# Mutating a minibinder against a DUF4288 protein

The target is a DUF4288 domain-containing protein from a Hyphomicrobiaceae bacterium, possibly just one domain of it. Its site spans several strands rich in acidic side chains, plus neighboring helices and loops.

Target sequence: MFSWLRRRDEQIYPKDEMGEALYRFCSNPGKLPAEVAVWYDVYFDAEADADAVAKVLEQRRIDVMRDHDEEPNEGYGPWNIDFELPVRARHIDLKMSHDQIGRLVADYRGKIATCDISKWDGDEDE

Starting binder, 78 residues: REYYSSQIGPNPMTAQQLYRNVMWNVRKGRDKDLGLPGGIDEVMSEEEKQALVEAAEREDRAEALRLLSEALERLARR

Folding the sequences together gives this model.
């Protein structure tokens, strides 16, 4: 019996970019946390558009970091925002988050350049 | 290591993008077990990662970018 032939459960980890990213994050479905942190790295041609999206997110109580990238990849403007959302560690929720953010930033002529799935700590008790 | 930082997107992160990811995690207090995406973790020593975190904490962009650029060159060479 070739157990190595079945590398992962494709219902939990579909064969797309998001499923691959979730699998790299945690290849054991029994160990998937309830939520992951999705960090979004977004670029704009105009500072005003970056600021407008940042303000929409801040109104929703999402912290936003603004930056000016002196060496953006080809096809990207120099104005950047970063922010992070907790998302359920399920493929459909990750896809939905990515699609929703993609639509929001596109309304202001922005582009998601990349994003990152990592451990979500949640709110820490202080 | 149970969870790995995992990039979504077709292009490798640039040094600028990695710097912002580090800055973000430092501002959130996650610098002690910082996992870097894109395989960068595997080509940086613990001493280099600590230097990167310290550069980010003092907002020394030039030093942080230097460390990240050297790591990206190592990653590209393997």
């Amino acid at each position: 019996m070739f157990s190595w032939l079945r590398r992962r459960d494709e219902q939990i980890y579909p064969k797309d970019e998001m499923g691959e990213a979730l699998y790299r994050f945690c290849s054991n479905p029994g160990k998937l946390p309830a939520e992951v942190a999705v960090w979004y790295d977004v670029y704009f041609d105009a500072e005003a558009d970056a600021d407008a999206v940042a303000k929409v997110l801040e109104q929703r109580r999402i912290d936003v970091m603004r930056d000016h990238d002196e060496e953006p990849n080809e096809g990207y403007g120099p104005w950047n925002i970063d922010f992070e959302l907790p998302v359920r560690a399920r493929h459909i929720d990750l896809k939905m988050s990515h699609d929703q953010i993609g639509r929001l930033v596109a309304d202001y002529r922005g582009k998601i350049a990349t994003c990152d799935i990592s451990k979500w700590d949640g709110d820490e008790d202080e | 290591r149970e969870y790995y930082s995992s990039q979504i997107g077709p292009n490798p992160m640039t040094a600028q993008q990695l710097y912002r990811n580090v800055m973000w995690n430092v501002r959130k207090g996650r610098d002690k077990d910082l996992g870097l995406p894109g395989g960068i973790d595997e080509v940086m020593s613990e001493e280099e990662k600590q230097a990167l975190v310290e550069a980010a904490e003092r907002e020394d962009r030039a030093e942080a970018l230097r460390l990240l650029s050297e790591a990206l060159e190592r990653l590209a060479r393997r």

All structures here, and all verdicts on binding, come from computation rather than measurement. Every mutation is in the binder, and each mutant is made from and compared with the baseline, the best design so far.

## 1. Gln7Lys + Pro10Lys + Thr14Val

Gln7, in the binder's strand, hydrogen-bonds to target Thr114 and, through its backbone, Arg24. Loop residues Pro10 and Thr14 only graze the target.

Our calculations indicate that this mutant strongly disfavors complex formation. None of the new residues makes a steady contact, the pose shifts, and binder Tyr3 leaves target Phe25 and Cys26. The mutations' individual effects can't be separated.

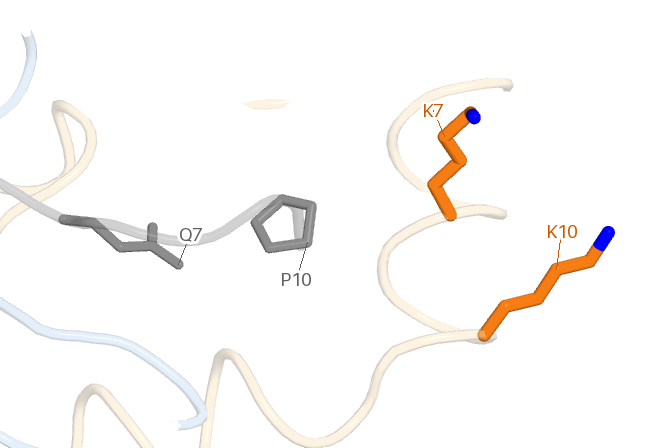
Gln7Lys and Pro10Lys, with the old binder laid onto the new pose; old side chains are gray, new ones orange, and target residues blue, though none is close enough here. Throughout, dashed lines are the polar contacts of just the one model drawn; some don't hold up in repeat predictions, and the text doesn't count them.

## 2. Glu2Lys + Pro12Val + Arg30Ile

All three sit in loops. Glu2 brushes target Phe25, Cys26 and Lys31, Pro12 has no steady partner, and Arg30 forms a salt bridge with target Glu84.

Once these are introduced, the predicted interaction weakens sharply. Ile30 cannot keep the bridge, Lys2 makes no steady contact, and binder Tyr3 loses several partners. Repulsion between Lys2 and target Lys31 may contribute.

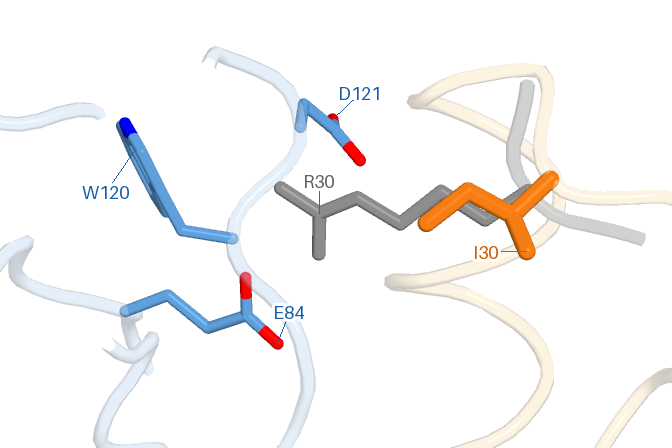
Arg30Ile with target Glu84, Trp120 and Asp121.

## 3. Asn25Lys

Asn25, on the binder's first helix, has no steady target contact.

Computed for Asn25Lys: tighter binding, so this becomes the baseline. Lys25 forms a salt bridge with target Asp116, and binder Asn21 gains a hydrogen bond to the same residue. Reaching that carboxylate with a long, positive side chain apparently outweighs losing binder Lys28's bridge to target Asp63.

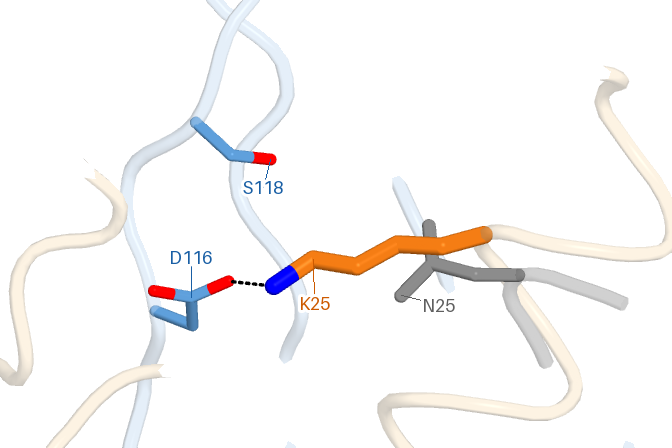
Asn25Lys with target Asp116 and Ser118.

## 4. Glu57Lys

Glu57 sits on the second helix, without a steady target partner.

The calculations find Glu57Lys roughly neutral toward complex formation, and the baseline stays. Lys57 has no partner either, which suggests that positive charge does little without an acid in reach.

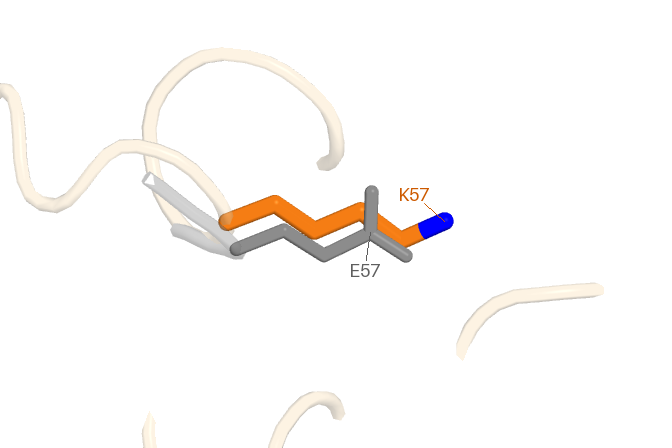
Glu57Lys, with no target residue near enough to draw.

## 5. Gln7Leu

This changes only Gln7, the strand residue bonded to target Thr114 and Arg24.

With leucine in place, the modelled interaction weakens. Leu7 rests against target Asp116, both hydrogen bonds disappear, and binder Met13 comes off target Thr114. A greasy side chain is probably a poor substitute among these polar neighbors.

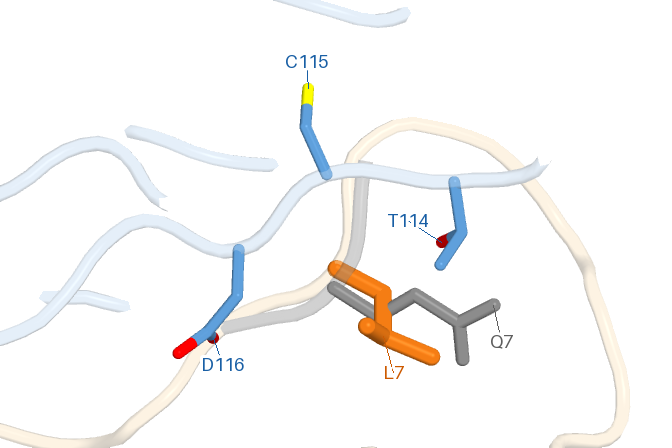
Gln7Leu with target Thr114, Cys115 and Asp116.

## 6. Met13Arg

Met13, in the loop before the first helix, lies against target Trp39 and Thr114.

Computed for Met13Arg: much weaker binding. Arg13 merely skims target Asn73 and Tyr76, while binder Ser6 and Gln7 lose hydrogen bonds to target Asp116 and Thr114. Methionine's nonpolar packing likely helps keep the binder's strand seated.

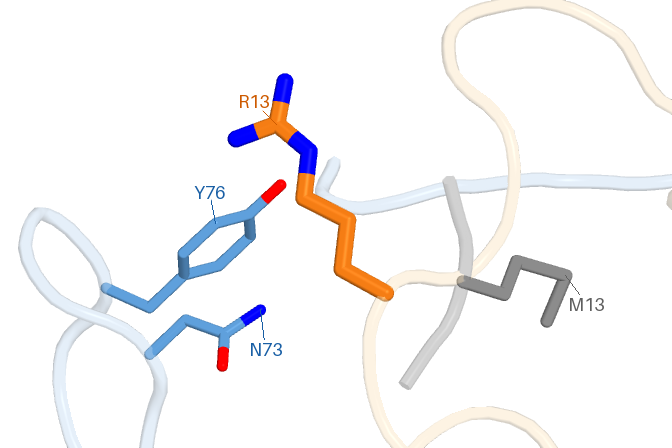
Met13Arg with target Asn73 and Tyr76, the old binder laid onto the new pose.

## 7. Lys28Arg

In the baseline, Lys28 on the first helix makes only glancing contact with target Asp63 and Glu84.

Our calculations rate Lys28Arg about neutral toward complex formation, so it isn't kept. Arg28 bridges to target Glu84, packs against Trp120 and hydrogen-bonds to the Lys119 backbone. These added contacts don't explain the flat result.

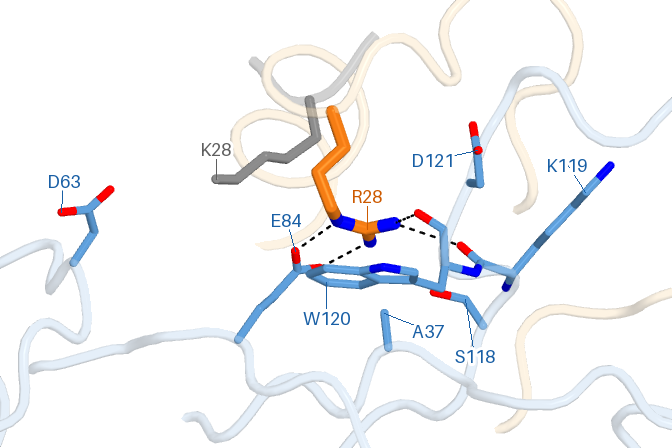
Lys28Arg with nearby target residues, including Asp63, Glu84, Lys119 and Trp120.

## 8. Tyr3Gln + Pro37His + Arg61Ile

Tyr3 nestles against target Phe25, Cys26, Pro33 and Lys119 and hydrogen-bonds to the Lys31 backbone. Pro37 touches target Asp116, and Arg61, on the third helix, bridges to Asp67.

Once these go in, the predicted interaction weakens greatly. His37 gains a hydrogen bond to target Asp116, but Gln3 keeps only Phe25 and Ile61 has no partner. Losing the ring, the bridge or both could be responsible.

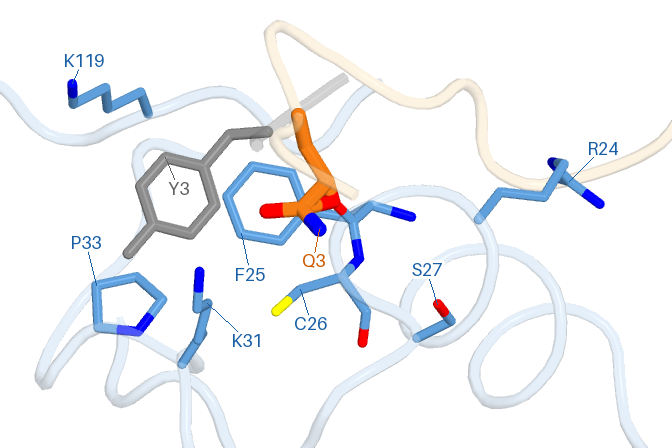
Tyr3Gln with target residues including Phe25, Cys26, Lys31, Pro33 and Lys119.

## 9. Ile8Ala + Met13Lys + Asn21His

Ile8, in the strand, packs against target Glu17, Met18, Cys115 and Ile117. Met13 touches target Trp39 and Thr114, and Asn21 contacts Trp39 and Asp116.

Computed for this mutant: far weaker binding. Ala8 keeps only a backbone bond to target Cys115. Lys13 bridges to target Asp116, but His21, Ser5 and Ser6 of the binder now lack their bonds to it. Emptying the largely hydrophobic spot around Ile8 is one plausible cause.

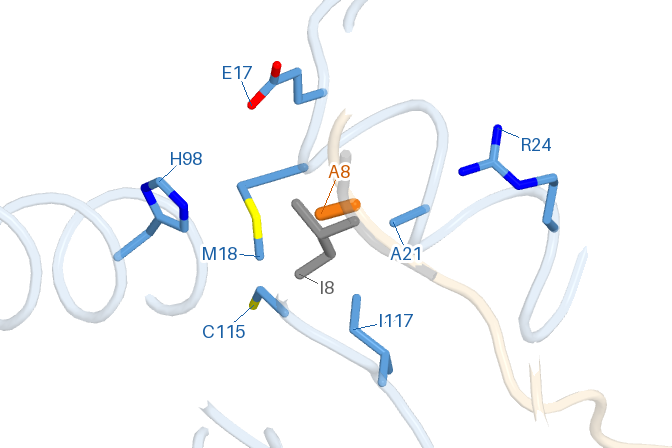
Ile8Ala with target residues including Glu17, Met18, Cys115 and Ile117.

## 10. Met13Gln + Asn21Ile + Arg27Val

Met13 and Asn21 both rest on target Trp39, with Asn21 also bonded to Asp116. Arg27 grazes target Met65.

The calculations show this combination strongly disfavoring the complex. Ile21 stays on target Trp39, Val27 has no steady partner, and Gln13 moves to target Asn73. The binder's strand sheds hydrogen bonds much as with Met13Arg, making position 13 a suspect.

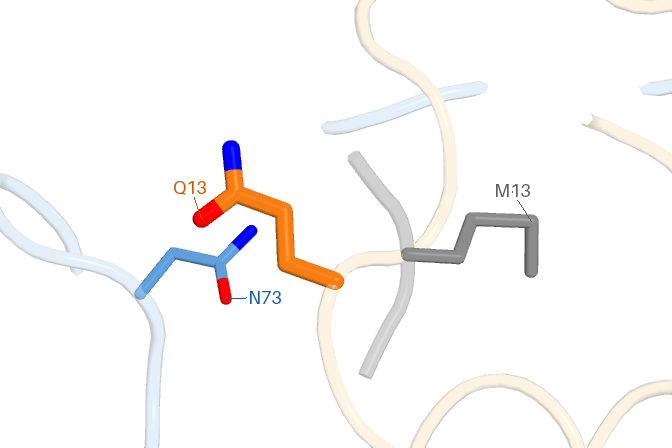
Met13Gln with target Asn73, the old binder laid onto the new pose.

## 11. Tyr3Phe + Met13Ala + Gln17Arg

Tyr3 bonds to the target's Lys31 backbone, Met13 covers target Trp39 and Thr114, and Gln17, on the first helix, hydrogen-bonds to target Asp41.

With all three introduced, the modelled interaction becomes much weaker. Phe3 keeps most of the ring packing but has no hydroxyl for the bond. Ala13 loses contact, and Arg17 leans on target Asp41 and Tyr43 without a salt bridge. Any of these could matter.

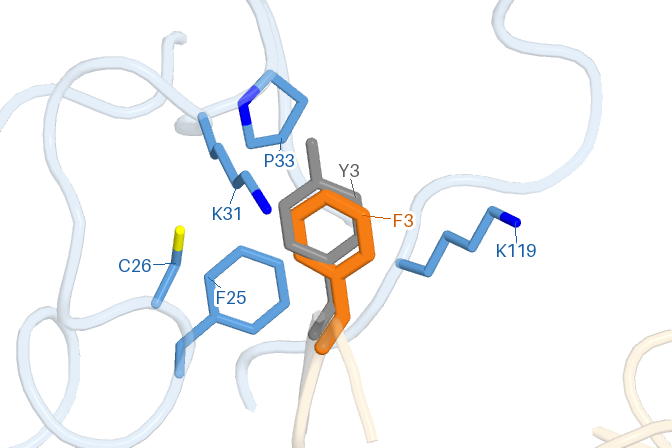
Tyr3Phe with target Phe25, Cys26, Lys31, Pro33 and Lys119.

## 12. Ser5Tyr

Ser5, just before the strand, hydrogen-bonds to target Asp116.

Computed for Ser5Tyr: much weaker binding. Tyr5 still bonds to that aspartate and also packs against it, while binder Pro37 loses contact with it. Crowding is possible, but the contacts don't account for so large a drop.

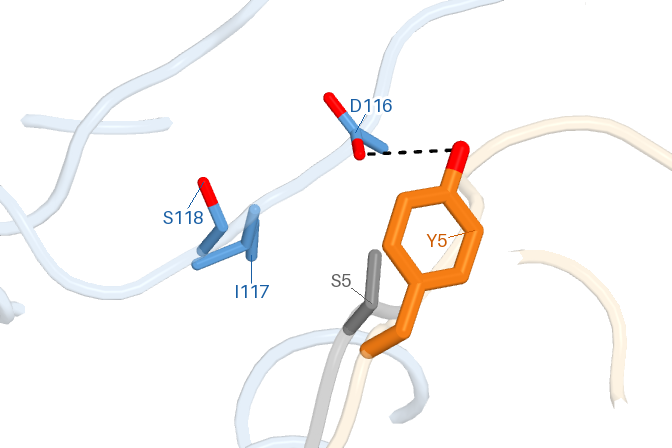
Ser5Tyr with target Asp116, Ile117 and Ser118.

## 13. Glu2Thr + Gln17Arg + Arg30Leu

Glu2 lightly touches the target around Lys31, Gln17 bonds to target Asp41, and Arg30 pairs with target Glu84.

Our calculations indicate that these mutations heavily disfavor complex formation. The binder's placement is too uncertain to read new contacts, though leucine clearly cannot form a salt bridge.

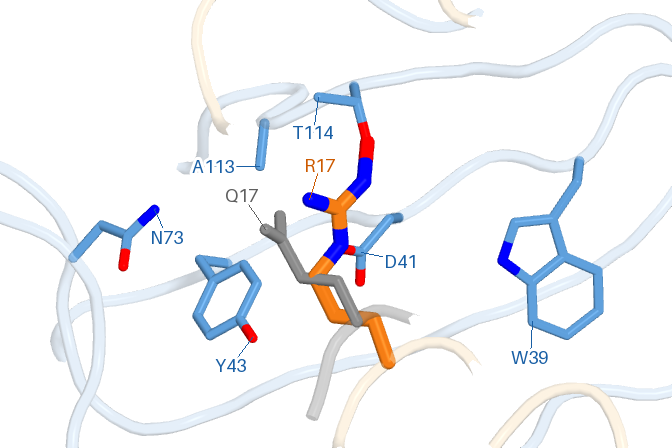
Gln17Arg with target residues including Trp39, Asp41 and Tyr43.

## 14. Arg20Gln

Arg20, on the first helix, forms salt bridges with target Asp41, Asp67 and Asp69 and hydrogen-bonds to Tyr43 and Asn80.

Once Arg20Gln is introduced, the predicted interaction weakens. Gln20 touches target Trp39 and bonds to Asp67, but the bridges vanish, as does binder Gln17's bond to target Asp41. A neutral amide presumably cannot satisfy this acidic cluster.

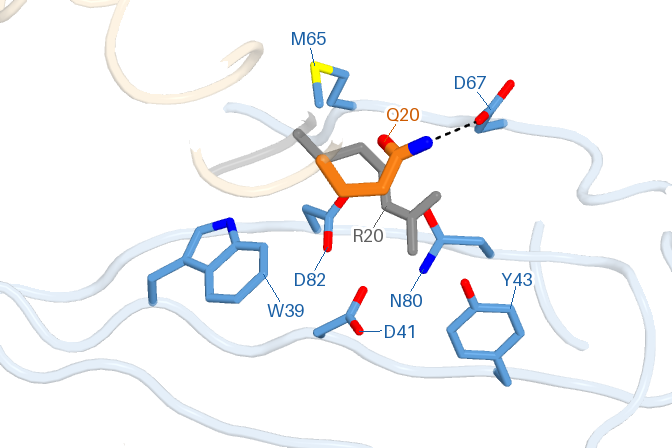
Arg20Gln with target residues including Asp41, Tyr43, Asp67 and Asn80.

## 15. Gln7Arg + Gln17Arg + Lys25Glu

Gln7 bonds to target Thr114 and Arg24, Gln17 bonds to target Asp41, and Lys25 bridges to target Asp116.

Computed for this mutant: far weaker binding. Arg17 bridges to target Asp41 and Asp116, yet Arg7 loses the Thr114 bond and binder Met13 loses its packing. Glu25 gives up its bridge and sits near target Glu84, where repulsion likely adds to the cost.

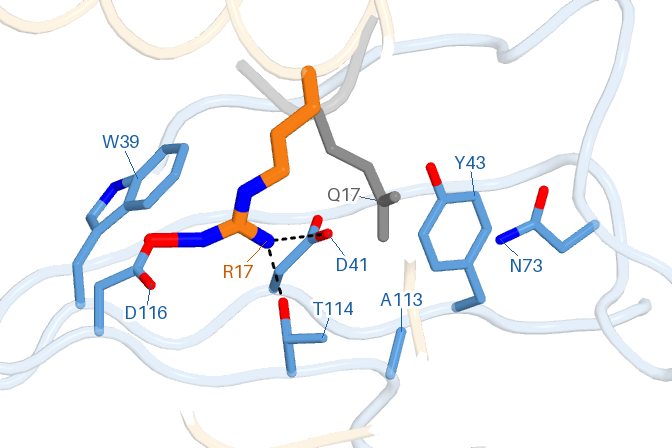
Gln17Arg with target residues including Trp39, Asp41, Thr114 and Asp116.

## 16. Tyr3Lys + Thr14Ser + Arg61Lys

Tyr3 packs among target Phe25, Cys26, Pro33 and Lys119, Thr14 brushes target Asn73, and Arg61 bridges to target Asp67.

The calculations have this set strongly disfavoring the complex. All three replacements only graze the target, and binder Tyr4 loses its backbone bond to target Phe25. That also happens in mutant 8, hinting that the ring positions this loop, although both mutants also change Arg61.

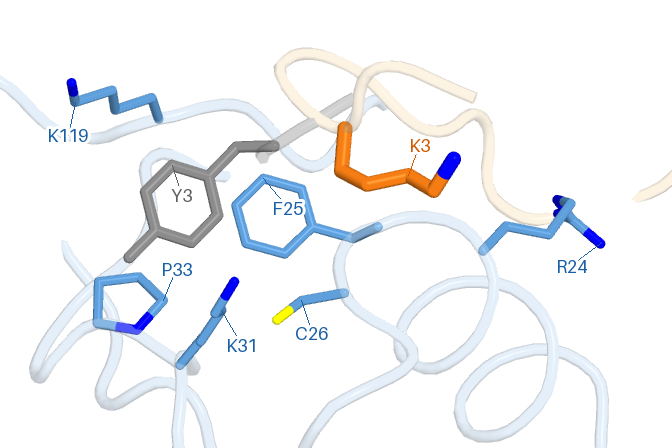
Tyr3Lys with target residues including Arg24, Phe25, Cys26 and Pro33.

## 17. Arg1Lys + Asn21Leu + Leu75Val

Arg1, at the N-terminus, and Leu75, on the third helix, have no steady target contacts. Asn21 touches target Trp39 and hydrogen-bonds to Asp116.

Once these are introduced, the predicted interaction strengthens, and this becomes the baseline. Leu21 packs against target Trp39 and Asp116, though binder Met13 leaves Trp39. Binder Glu2, Lys28 and Arg30 gain bridges to target Lys31, Asp63 and Asp121, respectively. Leucine against an aromatic ring is a reasonable explanation, since Lys1 and Val75 make no steady contact, but no mutant isolates it.

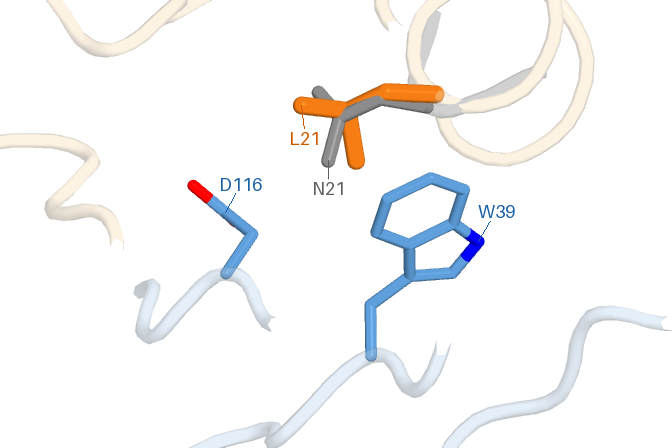
Asn21Leu with target Trp39 and Asp116.

## 18. Gln17Leu

In the new baseline, Gln17 still hydrogen-bonds to target Asp41.

Computed for Gln17Leu: much weaker binding. Leu17 settles against target Thr114, binder Met13 loses its contact there, and binder Arg20 loses its bridge to target Asp67. Glutamine's size and hydrogen bond seem to keep its neighbors in position.

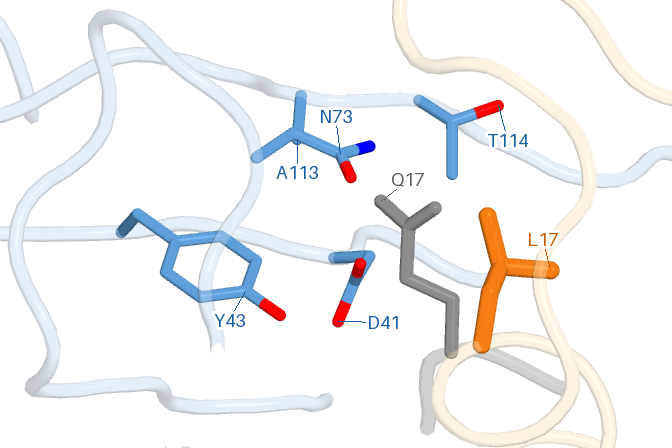
Gln17Leu with target residues including Asp41, Tyr43 and Thr114.

## What this target wants from a binder

The best design is mutant 17, carrying Arg1Lys + Asn21Leu + Asn25Lys + Leu75Val. It is predicted to bind far better than the start, with a confidently modelled interface.

Final sequence: KEYYSSQIGPNPMTAQQLYRLVMWKVRKGRDKDLGLPGGIDEVMSEEEKQALVEAAEREDRAEALRLLSEALERVARR

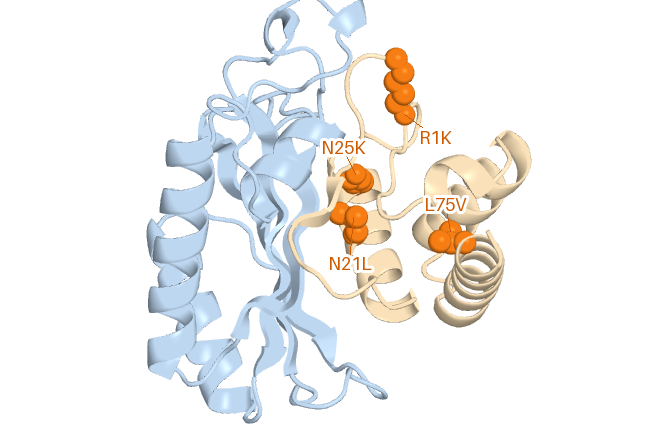
The final complex, target pale blue and binder pale orange, with side chains that differ from the start as orange spheres.

The predictions favor a short binder strand pairing with target Cys115 and Ile117. Around it, they favor a small polar residue at 5, glutamine at 7 and methionine at 13. Tyr3's ring and Ile8's hydrophobic bulk also look important, though both change only alongside other mutations.

On the first helix, the predictions favor Gln17 and Arg20 facing the acidic patch around target Asp41, and Lys25 reaching target Asp116. Leu21 and the never-mutated Trp24 cover target Trp39, while Arg30 and Arg61 supply further salt bridges.

Avoid bulk at 5, leucine at 7 or 17, removing the charge at 20, and probably an acid at 25. Don't add positive charge indiscriminately either: it is predicted to help at 25, do little at 57 and hurt badly at 13.